The target is a lipocalin-like domain-containing protein from Mucilaginibacter: MKSKFTFRTLLLNMLLFAAGSTAAFAQCDKAVTLTSSSTNYINREGEVRTKDEEVTVTINKTELTIIPGDVDKKMTGPISSNTCEWKVPFKEGKSVIKALLTRDGADRHATVTIEGKDGKVTMTFEAEETMGRKIQVVADKFE

The starting design was a 64-residue minibinder: QQFSEAERRMLRREMLFRMLKVLREILDILEAIEAQSGGSASEELREMIREVRKMLDDIWIELW

The site spanned strands and loops of the target, where a hydrophobic patch (Tyr41, Ile66, Pro68, Met75, Phe125 and Ile135) lay among charged residues, including Arg44, Arg49, Arg103, Arg108 and Arg133. The binder met it with two helices. Nobody measured binding here: all structures and outcomes came from a prediction model. Each variant was compared with the parent sequence, meaning the best design up to that point, and mutations always refer to the binder.

The first variant was p.Lys21Arg + p.Trp60Leu. Lys21, on helix 1, had no lasting contact with the target, while Trp60, on helix 2, rested against target Thr130 and Arg133. Against the starting design, the pair was predicted to give a far better binder, and it became the parent sequence. Arg21 found no steady partner either, and Leu60 kept the tryptophan's neighbours. The smaller leucine may have fitted more easily, but the contacts did not explain the gain, and neither mutation was tested alone.

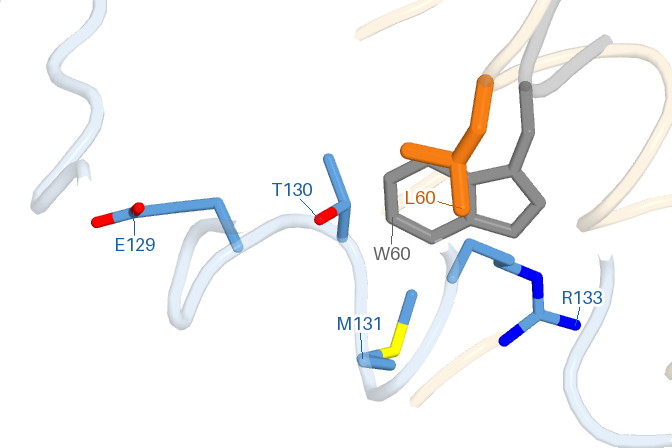
The p.Trp60Leu mutation beside target Thr130, Met131 and Arg133, with the old side chain gray, the new one orange and target residues blue. The close-ups each come from a single predicted structure, whose polar contacts are dashed; a bond that most other predictions lack is treated as absent in the text.

On helix 1, p.Arg9Ile replaced an arginine that formed a salt bridge with target Asp72. Predicted affinity stood about level with that of the parent sequence, which was retained. Ile9 lay against the same aspartate, suggesting that the charge pairing added little.

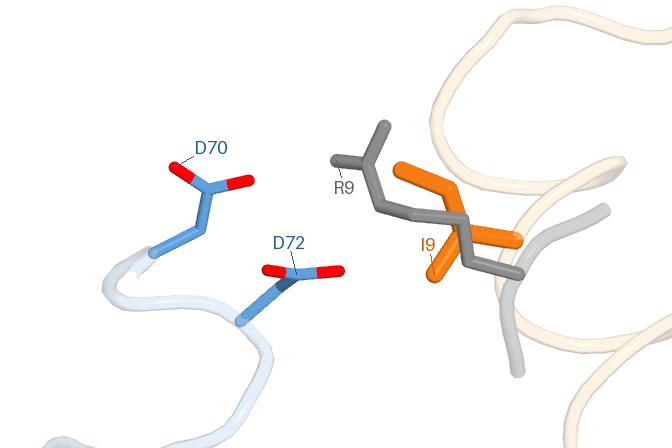
The p.Arg9Ile mutation near target Asp70 and Asp72.

Next came p.Phe17Met + p.Trp64Val. Phe17, on helix 1, touched target Ala106. Trp64, just past helix 2, covered the hydrophobic patch and hydrogen bonded to target Glu53, while its backbone bonded to target Lys73 and Arg103. The computed result was a large setback, and the pair was dropped. The model could not place the binder reliably, so there were no new contacts to interpret.

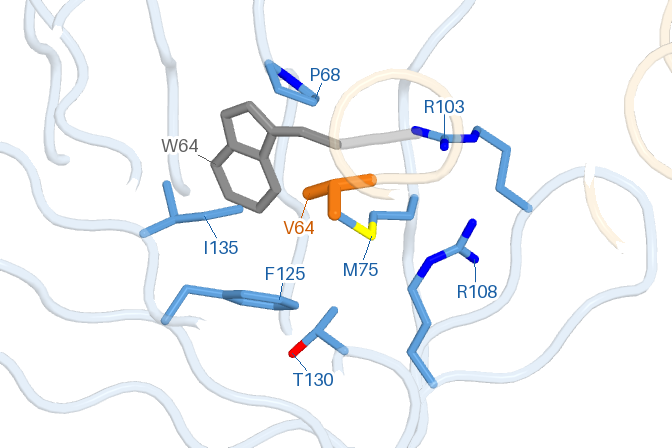
The p.Trp64Val mutation among target Pro68, Met75, Phe125 and Ile135.

Another variant carried p.Trp64Val alone, changing the residue on that patch while keeping binder Phe17. Following this mutation, predicted binding was sharply reduced, and the parent sequence stayed. Again no trustworthy pose emerged. This mutation was thus enough for a large loss, probably because valine can neither span the patch like an indole ring nor donate its hydrogen bond.

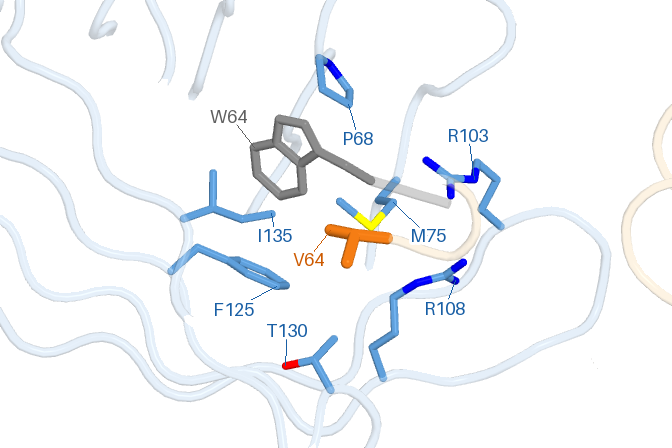
The p.Trp64Val mutation with target Met75, Arg103, Arg108 and Phe125.

The p.Leu60Gln mutation put a polar amide where leucine met target Thr130 and Arg133. It was predicted to leave a poorer binder than the parent sequence and was set aside. Gln60 still touched target Arg133 and hydrogen bonded to the backbone of target Lys134, but lost Thr130. Among other shifts, binder Arg13 lost its salt bridge to target Asp72. The new hydrogen bond perhaps failed to repay the lost nonpolar packing.

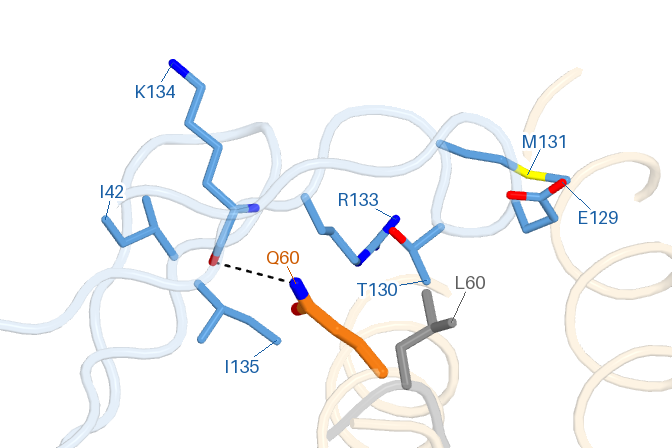
The p.Leu60Gln mutation beside target Thr130, Arg133 and Lys134.

In p.Arg13Gln + p.Arg53Lys, both helices changed. Arg13, on helix 1, formed salt bridges with target Asp72 and Asp104 but sat near target Arg103. Arg53, on helix 2, lay near target Arg44 and made a backbone hydrogen bond with target Arg133. Modelled affinity roughly matched that of the parent sequence, so neither mutation was kept. Gln13 hydrogen bonded to target Arg108 and the backbone of Arg103 and Asp104, while Lys53 paired with target Glu45. These gains may simply have balanced the losses.

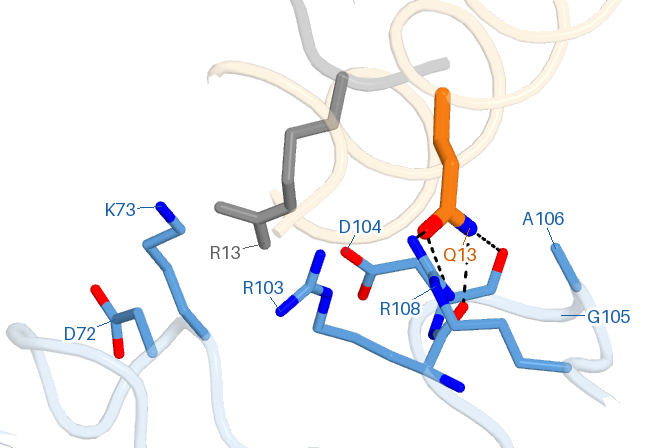
The p.Arg13Gln mutation with target Asp72, Arg103, Asp104 and Arg108.

At the end of helix 2, p.Glu62Gln + p.Leu63Ala altered a glutamate that grazed target Lys73 and a leucine whose backbone hydrogen bonded to target Arg103 and Arg108. The prediction amounted to a setback, and the variant was discarded. Those contacts all survived, and binder Trp64 even gained a hydrogen bond to target Tyr41, so the contacts left the decline unexplained.

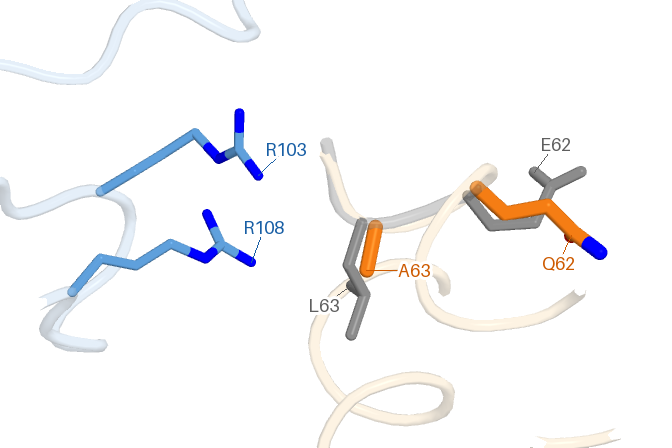
The p.Glu62Gln + p.Leu63Ala mutations with target Arg103 and Arg108.

On helix 1, p.Arg24Gln changed a residue that leaned on target Met131. With this mutation, predicted binding was enhanced, and the variant became the parent sequence. Gln24 kept that contact and hydrogen bonded to target Arg44 and Arg133. A neutral amide can accept hydrogen bonds from arginines, which likely suited this spot better than another positive charge. The pose also shifted: binder Arg9 and Arg13 lost their salt bridges to target Asp72, and Arg9 paired with target Asp104.

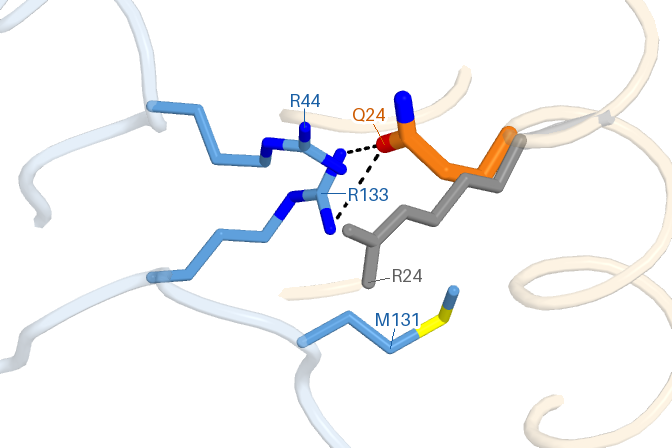
The p.Arg24Gln mutation near target Arg44, Met131 and Arg133, with the old binder laid onto the new pose.

The p.Trp64Leu variant replaced the tryptophan on the hydrophobic patch, which now also reached target Thr39 and Val55. Compared with the parent sequence, it was predicted to be a far poorer binder and was dropped. Its placement on the target was uncertain. Hydrophobicity alone was apparently no substitute for a broad aromatic ring.

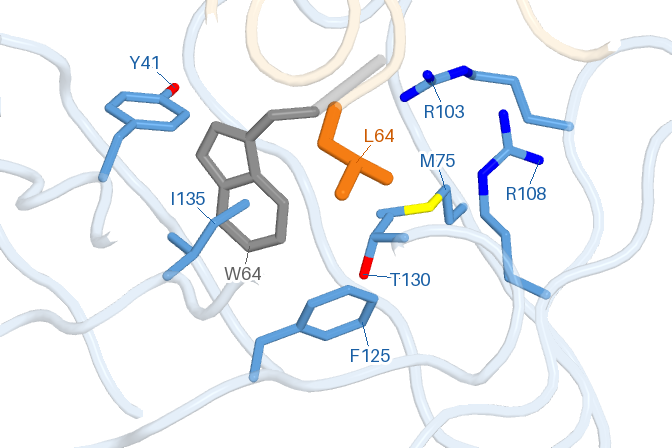
The p.Trp64Leu mutation among target Tyr41, Met75, Phe125 and Ile135.

With p.Arg13Asn + p.Phe17Val, two helix 1 side chains became shorter. Arg13 had paired with target Asp104, close to target Arg103 and Arg108, and Phe17 had lain across target Ala106, Arg108 and Glu129. Expected affinity fell below that of the parent sequence, which was kept. Asn13 touched target Ala106, but Val17 made no consistent contact. Losing the aromatic packing was a plausible cause, although the two mutations were not separated.

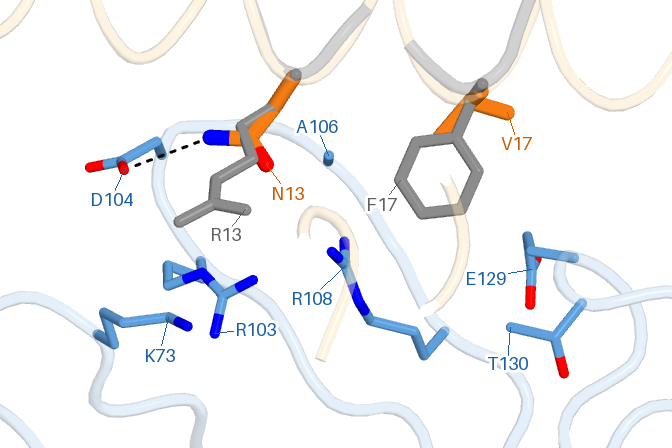
The p.Arg13Asn + p.Phe17Val mutations near target Asp104, Ala106, Arg108 and Glu129.

Then p.Trp64Val was applied to the Gln24-bearing parent sequence, where the tryptophan still covered the patch and bonded to target Glu53. The modelled outcome was a major setback, and it was not carried forward. No dependable pose was found, suggesting that binder Gln24 could not compensate for the missing ring.

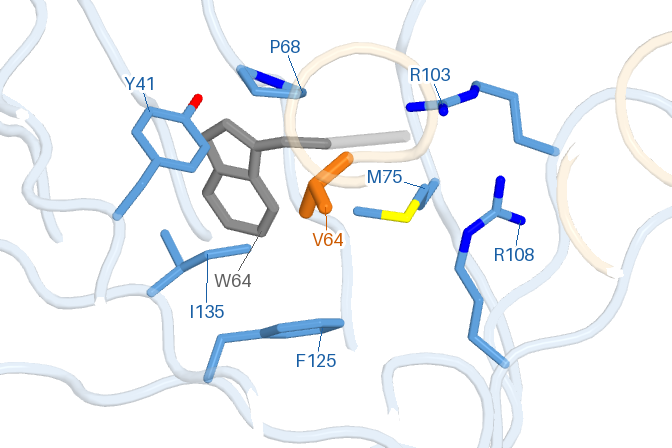
The p.Trp64Val mutation beside target Tyr41, Pro68, Met75 and Phe125.

On helix 1, p.Glu31Asp shortened an acidic side chain near target Glu45. Computed binding was essentially unaltered afterwards, and the parent sequence stayed. Asp31 remained near the same negative charge, so any repulsion presumably persisted.

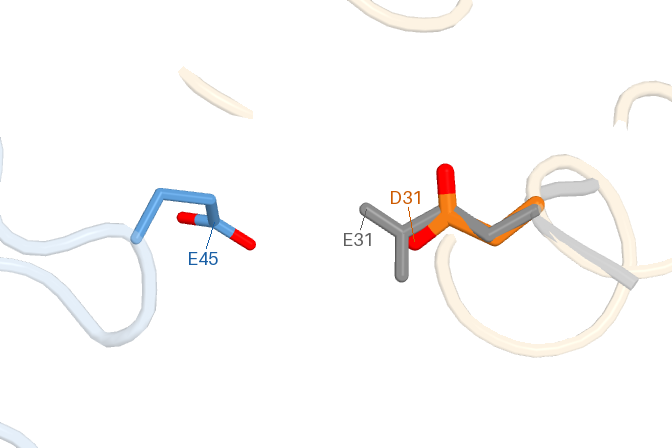
The p.Glu31Asp mutation near target Glu45.

The single mutation p.Arg13Gln removed the arginine that paired with target Asp104 beside target Arg103 and Arg108. It was predicted to make a better binder than the parent sequence and was adopted. Gln13 gave up the salt bridge and hydrogen bonded to target Arg108, probably relieving repulsion as well. Its earlier neutral showing may have reflected the accompanying p.Arg53Lys, or the earlier pose, in which binder Arg13 also had target Asp72 to lose.

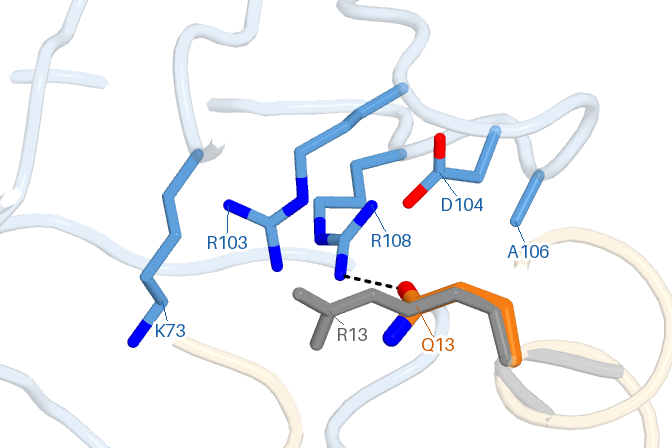
The p.Arg13Gln mutation with target Arg103, Asp104 and Arg108.

On helix 2, p.Glu62Asp changed a residue that now had no stable target partner. Predicted affinity stayed about level with that of the parent sequence, and the mutation was left out. Asp62 had no partner either, consistent with a position outside the interface.

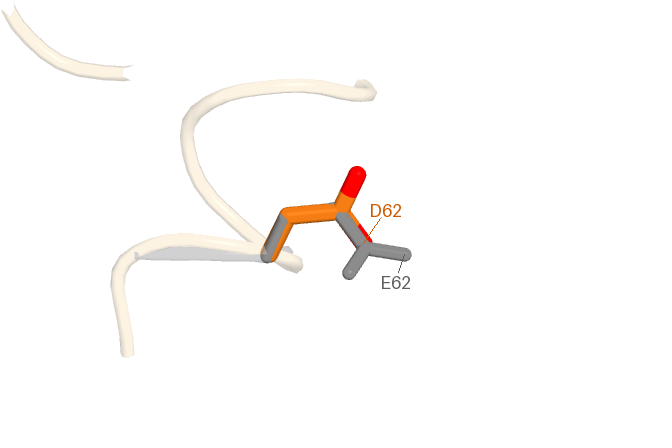
The p.Glu62Asp mutation, with no target residue close enough to draw.

The p.Gln24Trp + p.Leu60Arg variant replaced the glutamine bonded to target Arg44 and Arg133 and the leucine nestled against target Tyr41, Thr130, Arg133 and Ile135. The prediction was a severe setback, and the pair was rejected. The binder took a different pose, with Trp24 against target Arg49, Thr50 and Lys51, and Arg60 forming a salt bridge with target Glu53. Extra bulk at 24, a positive charge at 60, or both may have disfavored the previous arrangement.

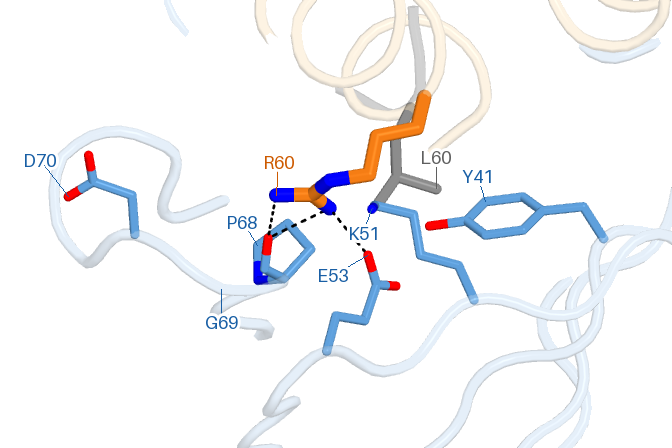
The p.Leu60Arg mutation near target Tyr41, Lys51, Glu53 and Pro68, with the old binder laid onto the new pose.

In p.Arg53Ala + p.Trp64Val, the arginine had touched target Glu45 and the tryptophan had occupied the hydrophobic patch. Following these mutations, modelled binding was greatly reduced, and neither was kept. Ala53 had no regular contact, and Val64 reached only Tyr41 and Ile135 of the target patch. Binder Asp57 also lost its hydrogen bond to target Asn43. Given its effect alone, the valine was probably the main cause.

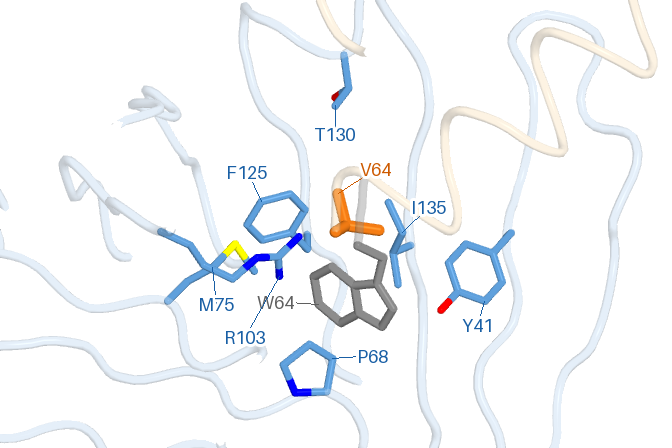
The p.Trp64Val mutation among target Tyr41, Met75, Phe125 and Ile135.

The p.Val22Glu + p.Arg53Val variant changed a helix 1 valine with no steady target contact and the arginine resting on target Glu45. It was predicted to bind about as well as the parent sequence, which was retained. Glu22 did not engage the target, and Val53 only brushed target Asn43 and Glu47, suggesting that neither position contributed much.

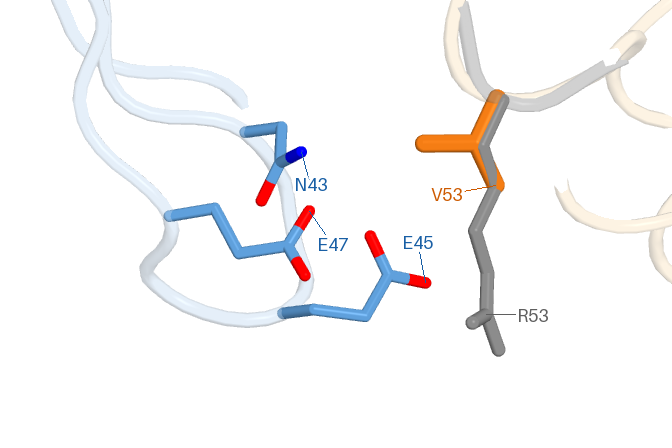
The p.Arg53Val mutation near target Asn43, Glu45 and Glu47.

The best design overall carried p.Arg13Gln + p.Lys21Arg + p.Arg24Gln + p.Trp60Leu. Its interface was modelled with confidence, and it was predicted to bind far better than the start.

Its sequence was: QQFSEAERRMLRQEMLFRMLRVLQEILDILEAIEAQSGGSASEELREMIREVRKMLDDILIELW

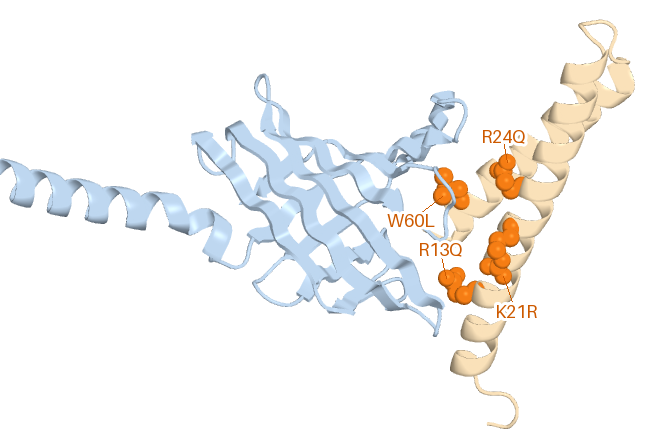
The whole final complex, with the target pale blue, the binder pale orange and side chains that differ from the start as orange spheres.

Above all, the predictions favored tryptophan at binder position 64, covering the hydrophobic patch and hydrogen bonding to target Glu53. Every variant with valine or leucine there fared far worse. Nearby, they favored a medium-sized nonpolar residue at 60, where leucine beat glutamine. At 13 and 24, they preferred neutral glutamines that could hydrogen bond to the target's arginines.

Binder Phe17 and the Glu62 and Leu63 pair looked worth keeping, though that evidence came from combined mutations. Binder Leu20 and Ile61 supplied further packing, while Asp57 bonded to target Asn43 and Asp58 to target Arg49, but none of these was varied. Positions 9, 22, 31 and 53 tolerated the substitutions tried, as did 62 with aspartate. The predictions argued against shrinking residue 64, making residue 60 polar, or pointing positive side chains from 13 and 24 into the target's arginine clusters.